The target is a lytic transglycosylase domain-containing protein from Ralstonia.

Target sequence: MTNLTPGQKTVVEKIVLTGLQIGASTEVIEAAVNIANAESAFNSTAQNSNTSAYGLFQYINGTWSSAWQSFQNKNPGDPLATLSTSDARSNVDAQIRIMYADLEKWHSGYDDGQIALSVLCKRIRS

Starting minibinder sequence: QVKFPKPIVRILDKVLKNQSYFLKAIVSEEDFREIFVSVARRFAESKGYDNVSDEEIERFYEENFEKFRQ

A model of the two together, with the target as the first chain:
């Protein structure tokens, strides 16, 4: 176990709080925190040197654009939905909301629970 | 004995159980405590309970902290 920097603590707080506010299950919130830790060490501006992967969860360009468009279509009344694709990508709250949108697909019976979390993470990175 | 209204107790207990599920392995006890107090207060505020102080939440934590020391 290690102490977090103040910035890292703020990110963890935002992930957990957001998950609770939207009603995500404990398993989903755990997944969001673990992915952010593994992918970026809770760094919302993390940039991969070899790919377009960016932010807490390391979405690549195409995956991010598709996820953001889907979020905007499904959530037209959400204040975050007013952000452009590029502005949302650098917004910590938008990054977190997109991860939860993808995790809810993975966790729901719609995905039948047959998609392992590791497969989801590979899809958002590749 | 500390007397919180039942809705506040439910909120604090929900946050504590959620964090205890996974954060112990990731963060130090000091960080766990700080995250708990911040998240619990903000979540309670989002539910309309904006008169719950950090000191009251700290007291709740202290009364239940043995759950975090395993």
């Amino acid at each position: 176990m290690t102490n977090l920097t103040p910035g890292q603590k703020t990110v963890v707080e935002k992930i957990v709080l957001t998950g609770l506010q939207i009603g995500a299950s404990t398993e989903v919130i755990e997944a969001a925190v673990n992915i952010a830790n593994a992918e970026s060490a809770f760094n919302s501006t993390a940039q991969n040197s070899n790919t377009s992967a960016y932010g807490l969860f390391q979405y690549i360009n195409g995956t991010w654009s598709s996820a953001w468009q889907s979020f905007q279509n499904k959530n037209p009344g959400d204040p975050l939905a007013t952000l452009s694709t590029s502005d949302a990508r650098s917004n910590v709250d938008a990054q977190i909301r997109i991860m939860y949108a993808d995790l809810e697909k993975w966790h729901s019976g719609y995905d039948d629970g047959q998609i392992a979390l590791s497969v989801l993470c590979k899809r958002i990175r590749s | 004995q500390v007397k919180f209204p039942k809705p506040i107790v439910r909120i604090l207990d929900k946050v504590l159980k959620n964090q205890s599920y996974f954060l112990k392995a990731i963060v130090s006890e000091e960080d766990f405590r700080e995250i708990f107090v911040s998240v619990a207060r903000r979540f309670a505020e989002s539910k309309g309970y904006d008169n719950v102080s950090d000191e009251e939440i700290e007291r709740f934590y202290e009364e239940n902290f043995e759950k975090f020391r395993q």

Every structure here is predicted, and each effect is computed from the modelled interface rather than measured.

In silico, mutating binder Val15 to Phe, Asn18 to Met and Tyr21 to Phe should greatly raise affinity for the target. Val15 only grazes target Leu20, whereas Phe15 rests against target Val16. Met18 leaves target Leu20 for Thr26, Ile29 and Glu30, and Phe21 shifts from target Thr26 toward Val33 and Asn34, keeping Glu30. Binder Ile11 also reaches target Leu20, and binder Lys14 gains target Ser25 and a hydrogen bond to the Ala24 backbone. Better burial of nonpolar surface is a likely cause. This mutant becomes the parent sequence, on which further mutations are made.

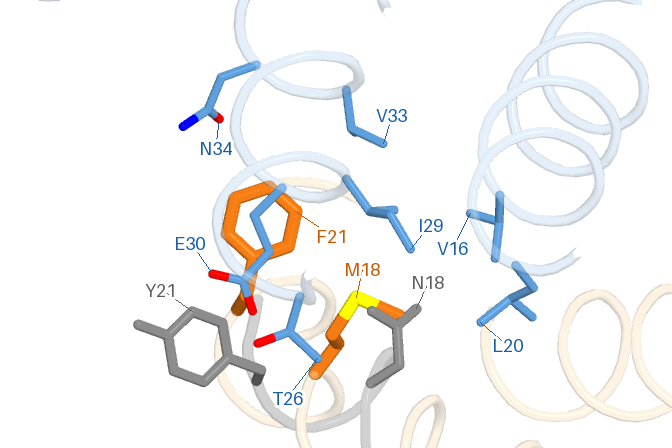
Asn18 to Met and Tyr21 to Phe, with old side chains gray, new ones orange, and target residues including Ile29, Glu30 and Val33 blue. These views use one predicted model apiece and draw its polar contacts as dashes; the discussion ignores those that don't recur across predictions.

Met18 to Leu, Ser38 to Ala and Val39 to Ile can be regarded as a large downgrade to predicted binding. Branched Leu18 misses target Ile29, and Ala38 lacks the hydroxyl that bonds to target Glu13. Ile39 keeps the partners of valine, although binder Phe43 loses target Leu20. Any of these losses may contribute.

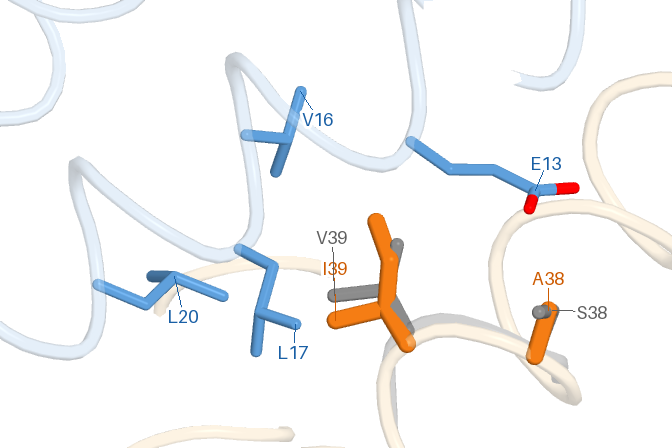
Val39 to Ile and Ser38 to Ala, with target Glu13, Val16 and Leu17.

The mutant carrying Phe22 to His, Ala25 to Met and Phe43 to Trp is predicted to bind much less strongly. The more polar His22 leaves target Val16 and Val33 for Asn34, while neighbouring binder Phe21 loses its packing. Trp43 gives up target Gln21, and Met25 finds no lasting partner. Disruption of the adjacent aromatic pair plausibly matters.

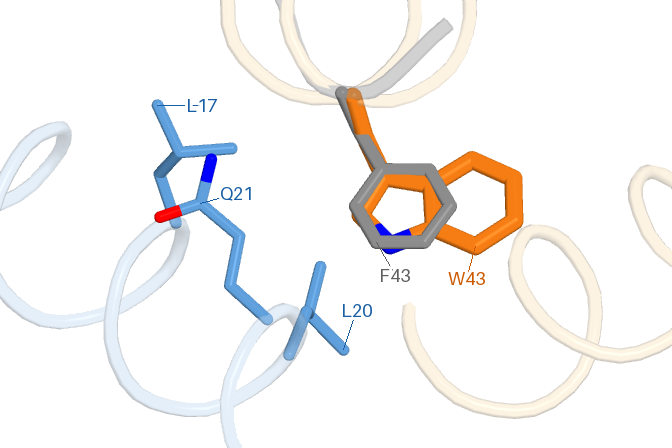
Phe43 to Trp, with target Leu17, Leu20 and Gln21.

For Ala25 to Thr, Ile35 to Gln and Val39 to Trp, the computed verdict is strongly detrimental. This mutant cannot be placed reliably on the target. In the parent sequence, Ile35 and Val39 lie along the target helix from Val12 to Leu17, which may accommodate a polar amide or a bulky indole poorly.

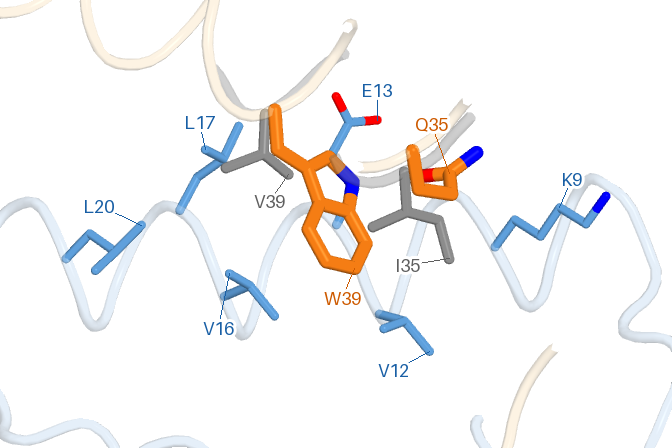
Val39 to Trp and Ile35 to Gln, with target Val12, Glu13, Val16 and Leu17.

The predicted outcome of Lys14 to Phe, Glu29 to Ala and Arg42 to Tyr is a loss of binding. Phe14 and Tyr42 preserve the packing of their predecessors, but the hydrogen bond to target Ala24 and the salt bridge to target Glu13, respectively, disappear. Binder position 29 lies outside the interface, so those polar losses are the likelier explanation.

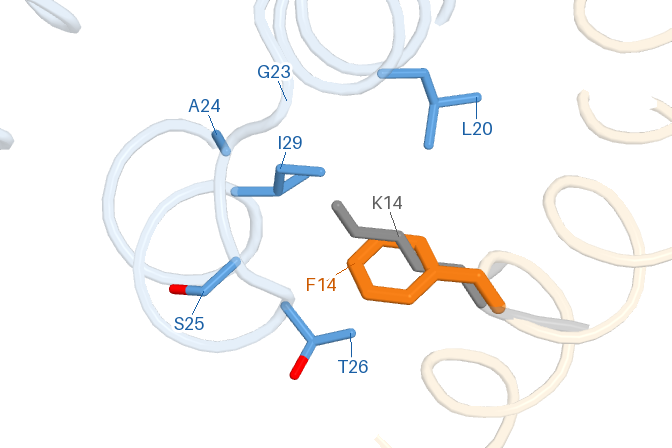
Lys14 to Phe, with target Leu20, Ala24, Ser25 and Thr26.

In silico, Met18 to Leu, Phe21 to Gln and Ile35 to Asn should sharply lower affinity. No dependable complex emerges, so the new contacts are unknown. Amides replace the hydrophobic groups that cover target Val33 and Val12, which may loosen both contacting helices of the binder at once.

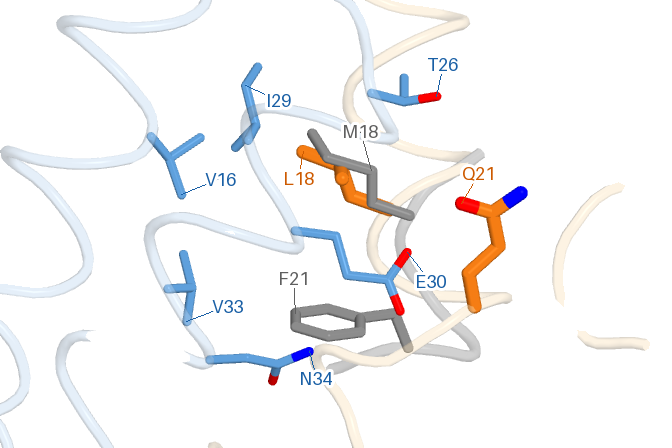
Met18 to Leu and Phe21 to Gln, with target Ile29, Glu30 and Val33.

Phe22 to Tyr, Ile26 to Arg and Arg42 to Tyr amount to a major downgrade to modelled binding. Tyr22 adds only a hydroxyl, yet no longer holds target Val16 and Val33. Arg26 abandons target Val33, Asn37 and Phe42, and Tyr42 cannot form the salt bridge to target Glu13. The surface around target Val33 appears to prefer nonpolar partners.

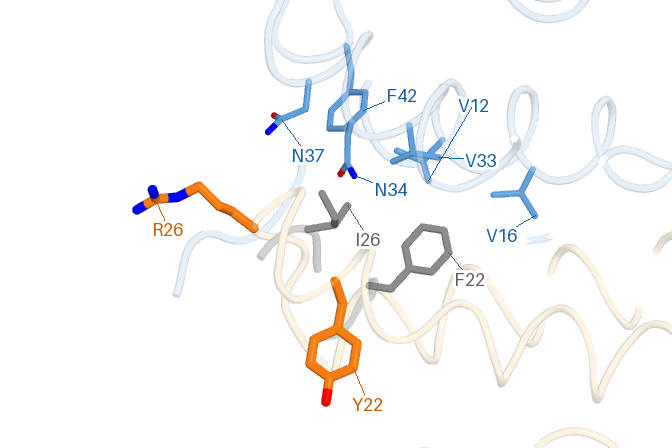
Ile26 to Arg and Phe22 to Tyr, with target Val16, Val33, Asn37 and Phe42.

The mutant with Lys14 to Asp, Phe22 to Leu and Glu34 to Asp is expected to bind far less strongly. Short Asp14 retains only target Thr26, and Leu22 merely brushes target Val33, suggesting that size matters there as well as hydrophobicity. Asp34 preserves the salt bridge to target Lys9.

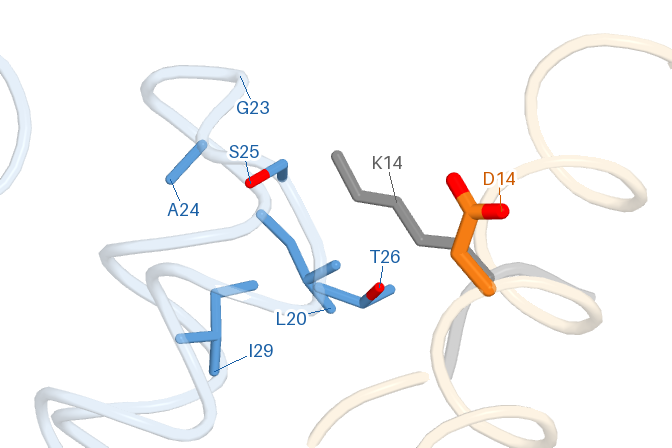
Lys14 to Asp, with target Leu20, Ala24, Ser25 and Thr26.

Phe15 to Leu, Phe22 to Glu and Ile26 to Arg are computed to be highly detrimental. The binder adopts a different pose, with Leu15 against target Ile124, Glu22 disengaged, and Arg26 near the like charge of target Arg125. Placing charges on the hydrophobic face probably makes the original site costly to occupy.

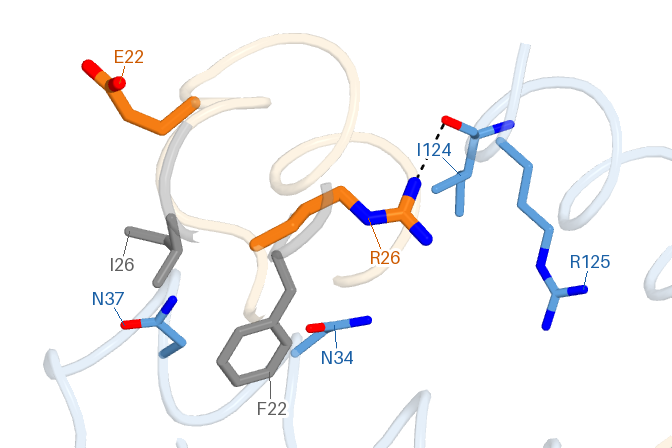
Ile26 to Arg and Phe22 to Glu, with the old binder overlaid on the new pose beside target Asn34, Asn37, Ile124 and Arg125.

The modelled outcome of Glu34 to Phe, Val39 to Ala and Arg42 to Ile is a large loss of binding. Salt bridges from Glu34 to target Lys9 and from Arg42 to target Glu13 both vanish, although Ile42 still meets target Leu17. Ala39 seems too small to fill the space against target Glu13, Val16 and Leu17.

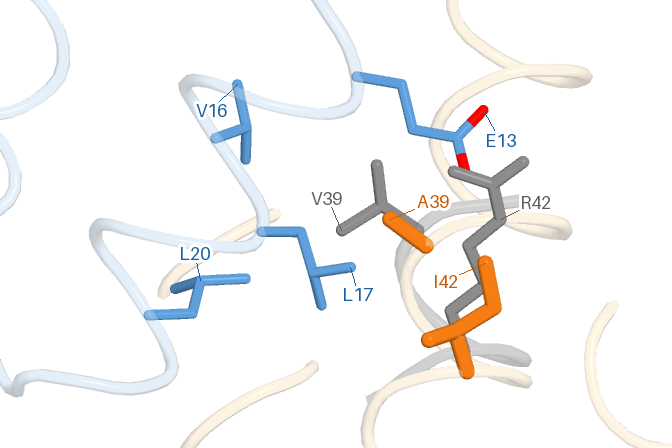
Val39 to Ala and Arg42 to Ile, with target Glu13, Val16 and Leu17.

In silico, Lys14 to Arg, Phe21 to Ala and Phe22 to Trp should lower affinity substantially. Arg14 keeps the charge but loses the hydrogen bond to target Ala24 and most of its packing, while Ala21 no longer reaches target Val33 or Asn34. Trp22 adds target Val12 to the partners of phenylalanine, evidently without compensating.

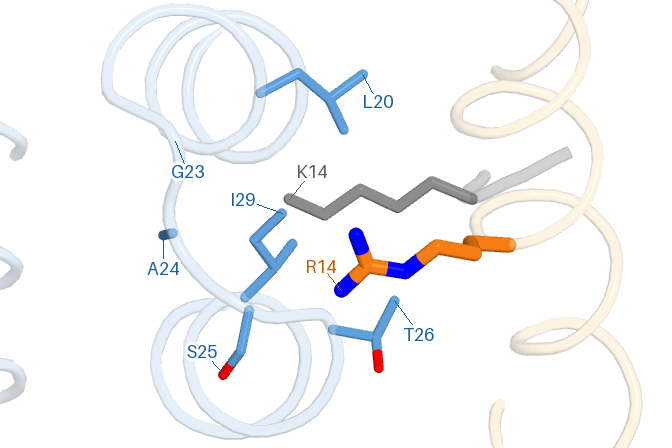
Lys14 to Arg, with target Leu20, Ala24, Ser25 and Thr26.

Lys14 to His, Met18 to Val and Ser28 to Asn represent a steep downgrade to predicted binding. His14 reproduces the contacts of lysine, but Val18, like leucine before it, falls short of target Ile29. Backbone hydrogen bonding between binder position 28 and target Thr2 is lost, as is the bond from binder Asp31 to the backbone of target Leu4.

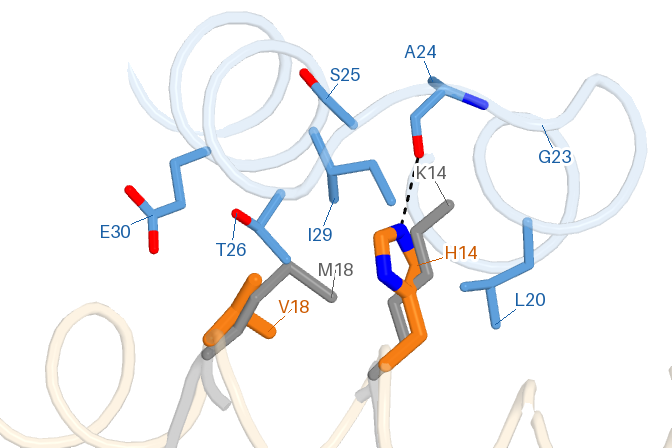
Lys14 to His and Met18 to Val, with target Ala24, Thr26, Ile29 and Glu30.

The mutant combining Ala25 to Asn, Ser28 to Pro and Ser38 to Asn is predicted to bind more strongly. Pro28 gives up the backbone hydrogen bond to target Thr2, but lies against target Asn3 as well as Met1, and its ring may stiffen the binder loop. Asn38 keeps a hydrogen bond to target Glu13 and adds packing there, while Asn25 remains peripheral. Their separate contributions are unresolved, and all three enter the parent sequence.

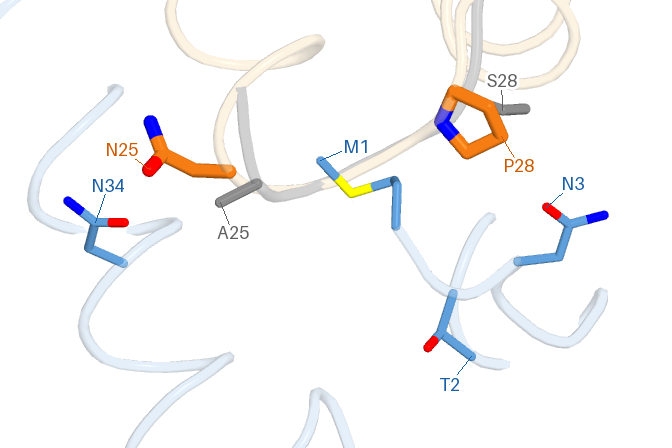
Ser28 to Pro and Ala25 to Asn, with target Met1, Thr2, Asn3 and Asn34.

The expected outcome of Leu12 to Ala, Leu23 to His and Glu56 to Gln is a large loss of binding. The pose changes, although of the original residues only Leu23 even grazes the target, at Met1. Direct contacts do not explain this; the leucines may support the fold of the binder.

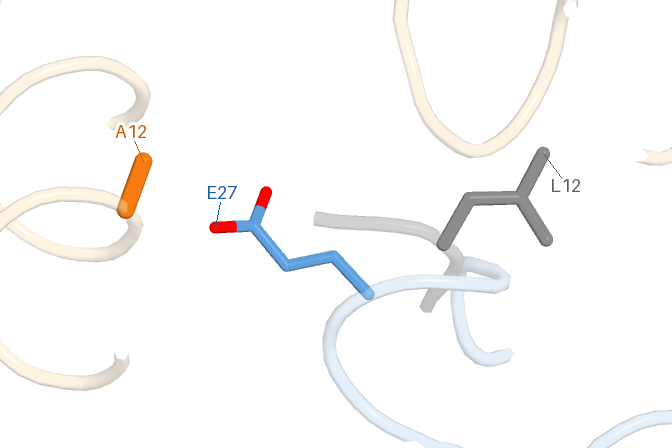
Leu12 to Ala, with the old binder overlaid on the new pose beside target Glu27.

In silico, Gln19 to Tyr, Lys24 to Arg and Arg42 to Ser should lower affinity. Contacts at these positions hardly change: Arg42, which lacks its salt bridge in the current parent sequence, touches target Leu17, as does Ser42. However, binder Phe21 loses target Glu30, Val33 and Asn34 as binder Phe22 and Leu23 move in, suggesting an indirect effect on the first helix.

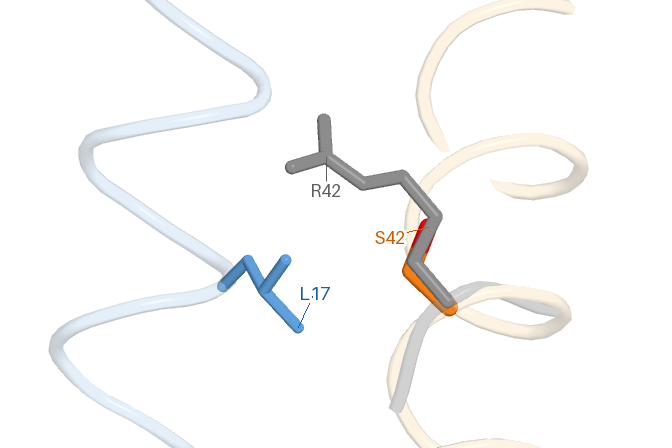
Arg42 to Ser, with target Leu17.

Arg33 to Lys, Glu45 to Arg and Glu62 to Asp can be considered neutral for predicted binding. None of these positions engages the target before or after, which probably explains why even a charge reversal is tolerated. The parent sequence is retained.

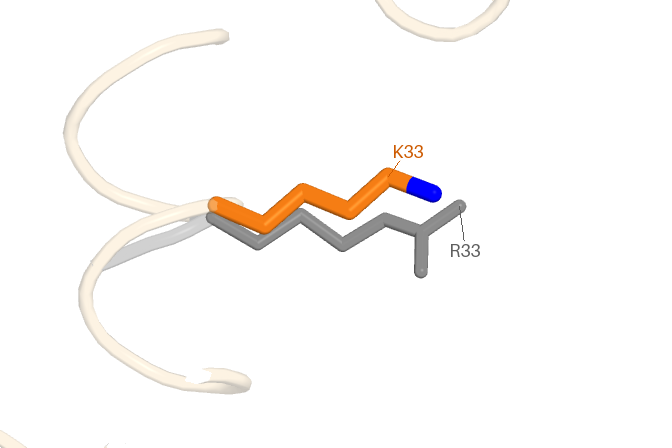
Arg33 to Lys, with no target residue near enough to draw.

The mutant bearing Phe15 to Val, Val39 to Phe and Ser46 to Ile is expected to bind much less strongly. Val15 only skims target Val16, bulky Phe39 exchanges target Glu13 for Leu20, and Ile46 reaches target Leu17. Binder Ile11 and Lys14 lose the very contacts that first appeared alongside Phe15, suggesting that its ring helps seat the first helix.

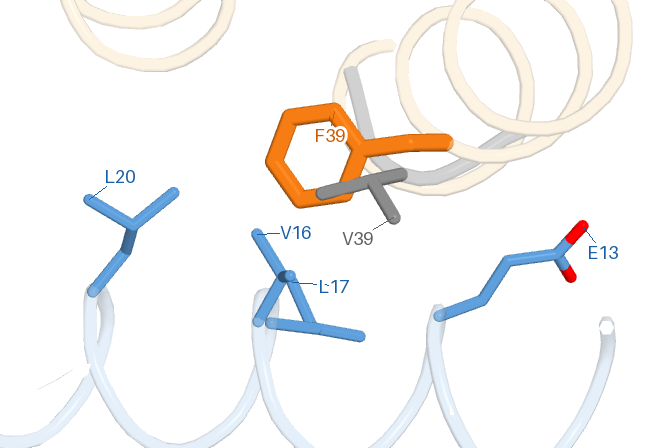
Val39 to Phe, with target Glu13, Val16, Leu17 and Leu20.

For Arg33 to Lys, Arg42 to Ser and Asn51 to Asp, the computed effect is inconsequential, and the parent sequence stays. Ser42 maintains contact with target Leu17, and the other positions are away from the interface. Arginine thus appears dispensable at 42 in this background, pointing to Tyr19 or Arg24 as the source of the earlier loss with Ser42.

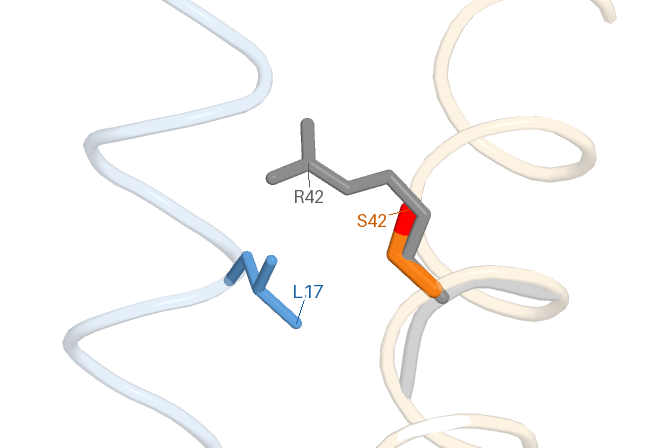
Arg42 to Ser, with target Leu17.

The predicted outcome of Phe22 to Gln, Pro28 to Asp and Ile35 to Pro is a severe loss of binding. The placement of this mutant is too uncertain to assign contacts. Gln22 removes the ring covering target Val12, Val16 and Val33, Asp28 replaces the proline beside target Met1, and Pro35 may distort the second helix of the binder.

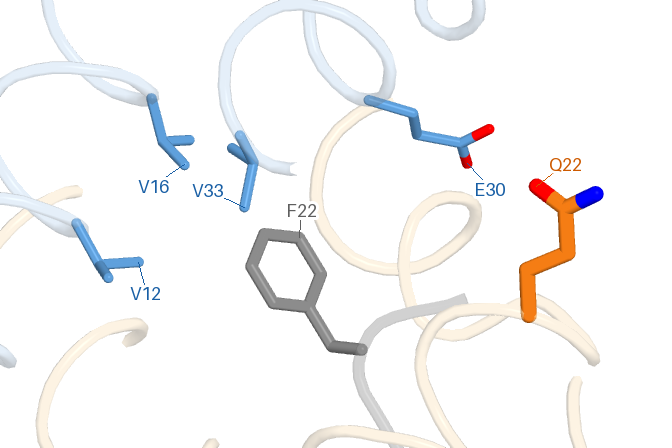
Phe22 to Gln, with the mutant overlaid on the earlier pose beside target Val12, Val16, Glu30 and Val33.

The best design carries Val15 to Phe, Asn18 to Met, Tyr21 to Phe, Ala25 to Asn, Ser28 to Pro and Ser38 to Asn. Its interface is modelled with confidence, and its predicted binding is far better than that of the starting design.

Final sequence: QVKFPKPIVRILDKFLKMQSFFLKNIVPEEDFREIFVNVARRFAESKGYDNVSDEEIERFYEENFEKFRQ

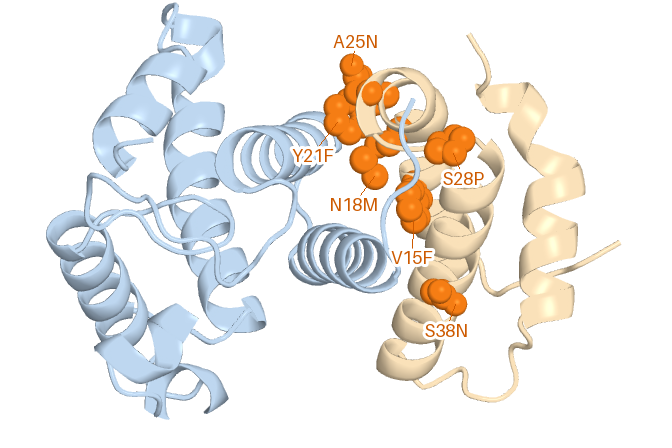
The final complex, with the target pale blue, the binder pale orange, and side chains that differ from the start as orange spheres.

The predictions favor a hydrophobic binder face spanning the target helices that carry Val12, Val16, Leu17 and Leu20, and Ile29 and Val33. Because mutations come in groups, individual preferences are inferred. On the first binder helix, they point to phenylalanine at 15, 21 and 22, methionine at 18 to reach target Ile29, and nonpolar Ile26. On the second, they support Ile35, a modestly sized Val39 and Phe43, with Pro28 in the connecting loop. Polar contacts border this face: binder Lys14 bonds to the backbone of target Ala24, binder Asn38 to target Glu13, and binder Asp31 and Glu34 pair with target Lys9. The predictions disfavor polar or charged replacements at 22, 26 and 35, shorter side chains at 15, 18 and 21, and either shrinking or enlarging Val39. They also suggest caution with leucines that may support the binder fold while making little contact with the target.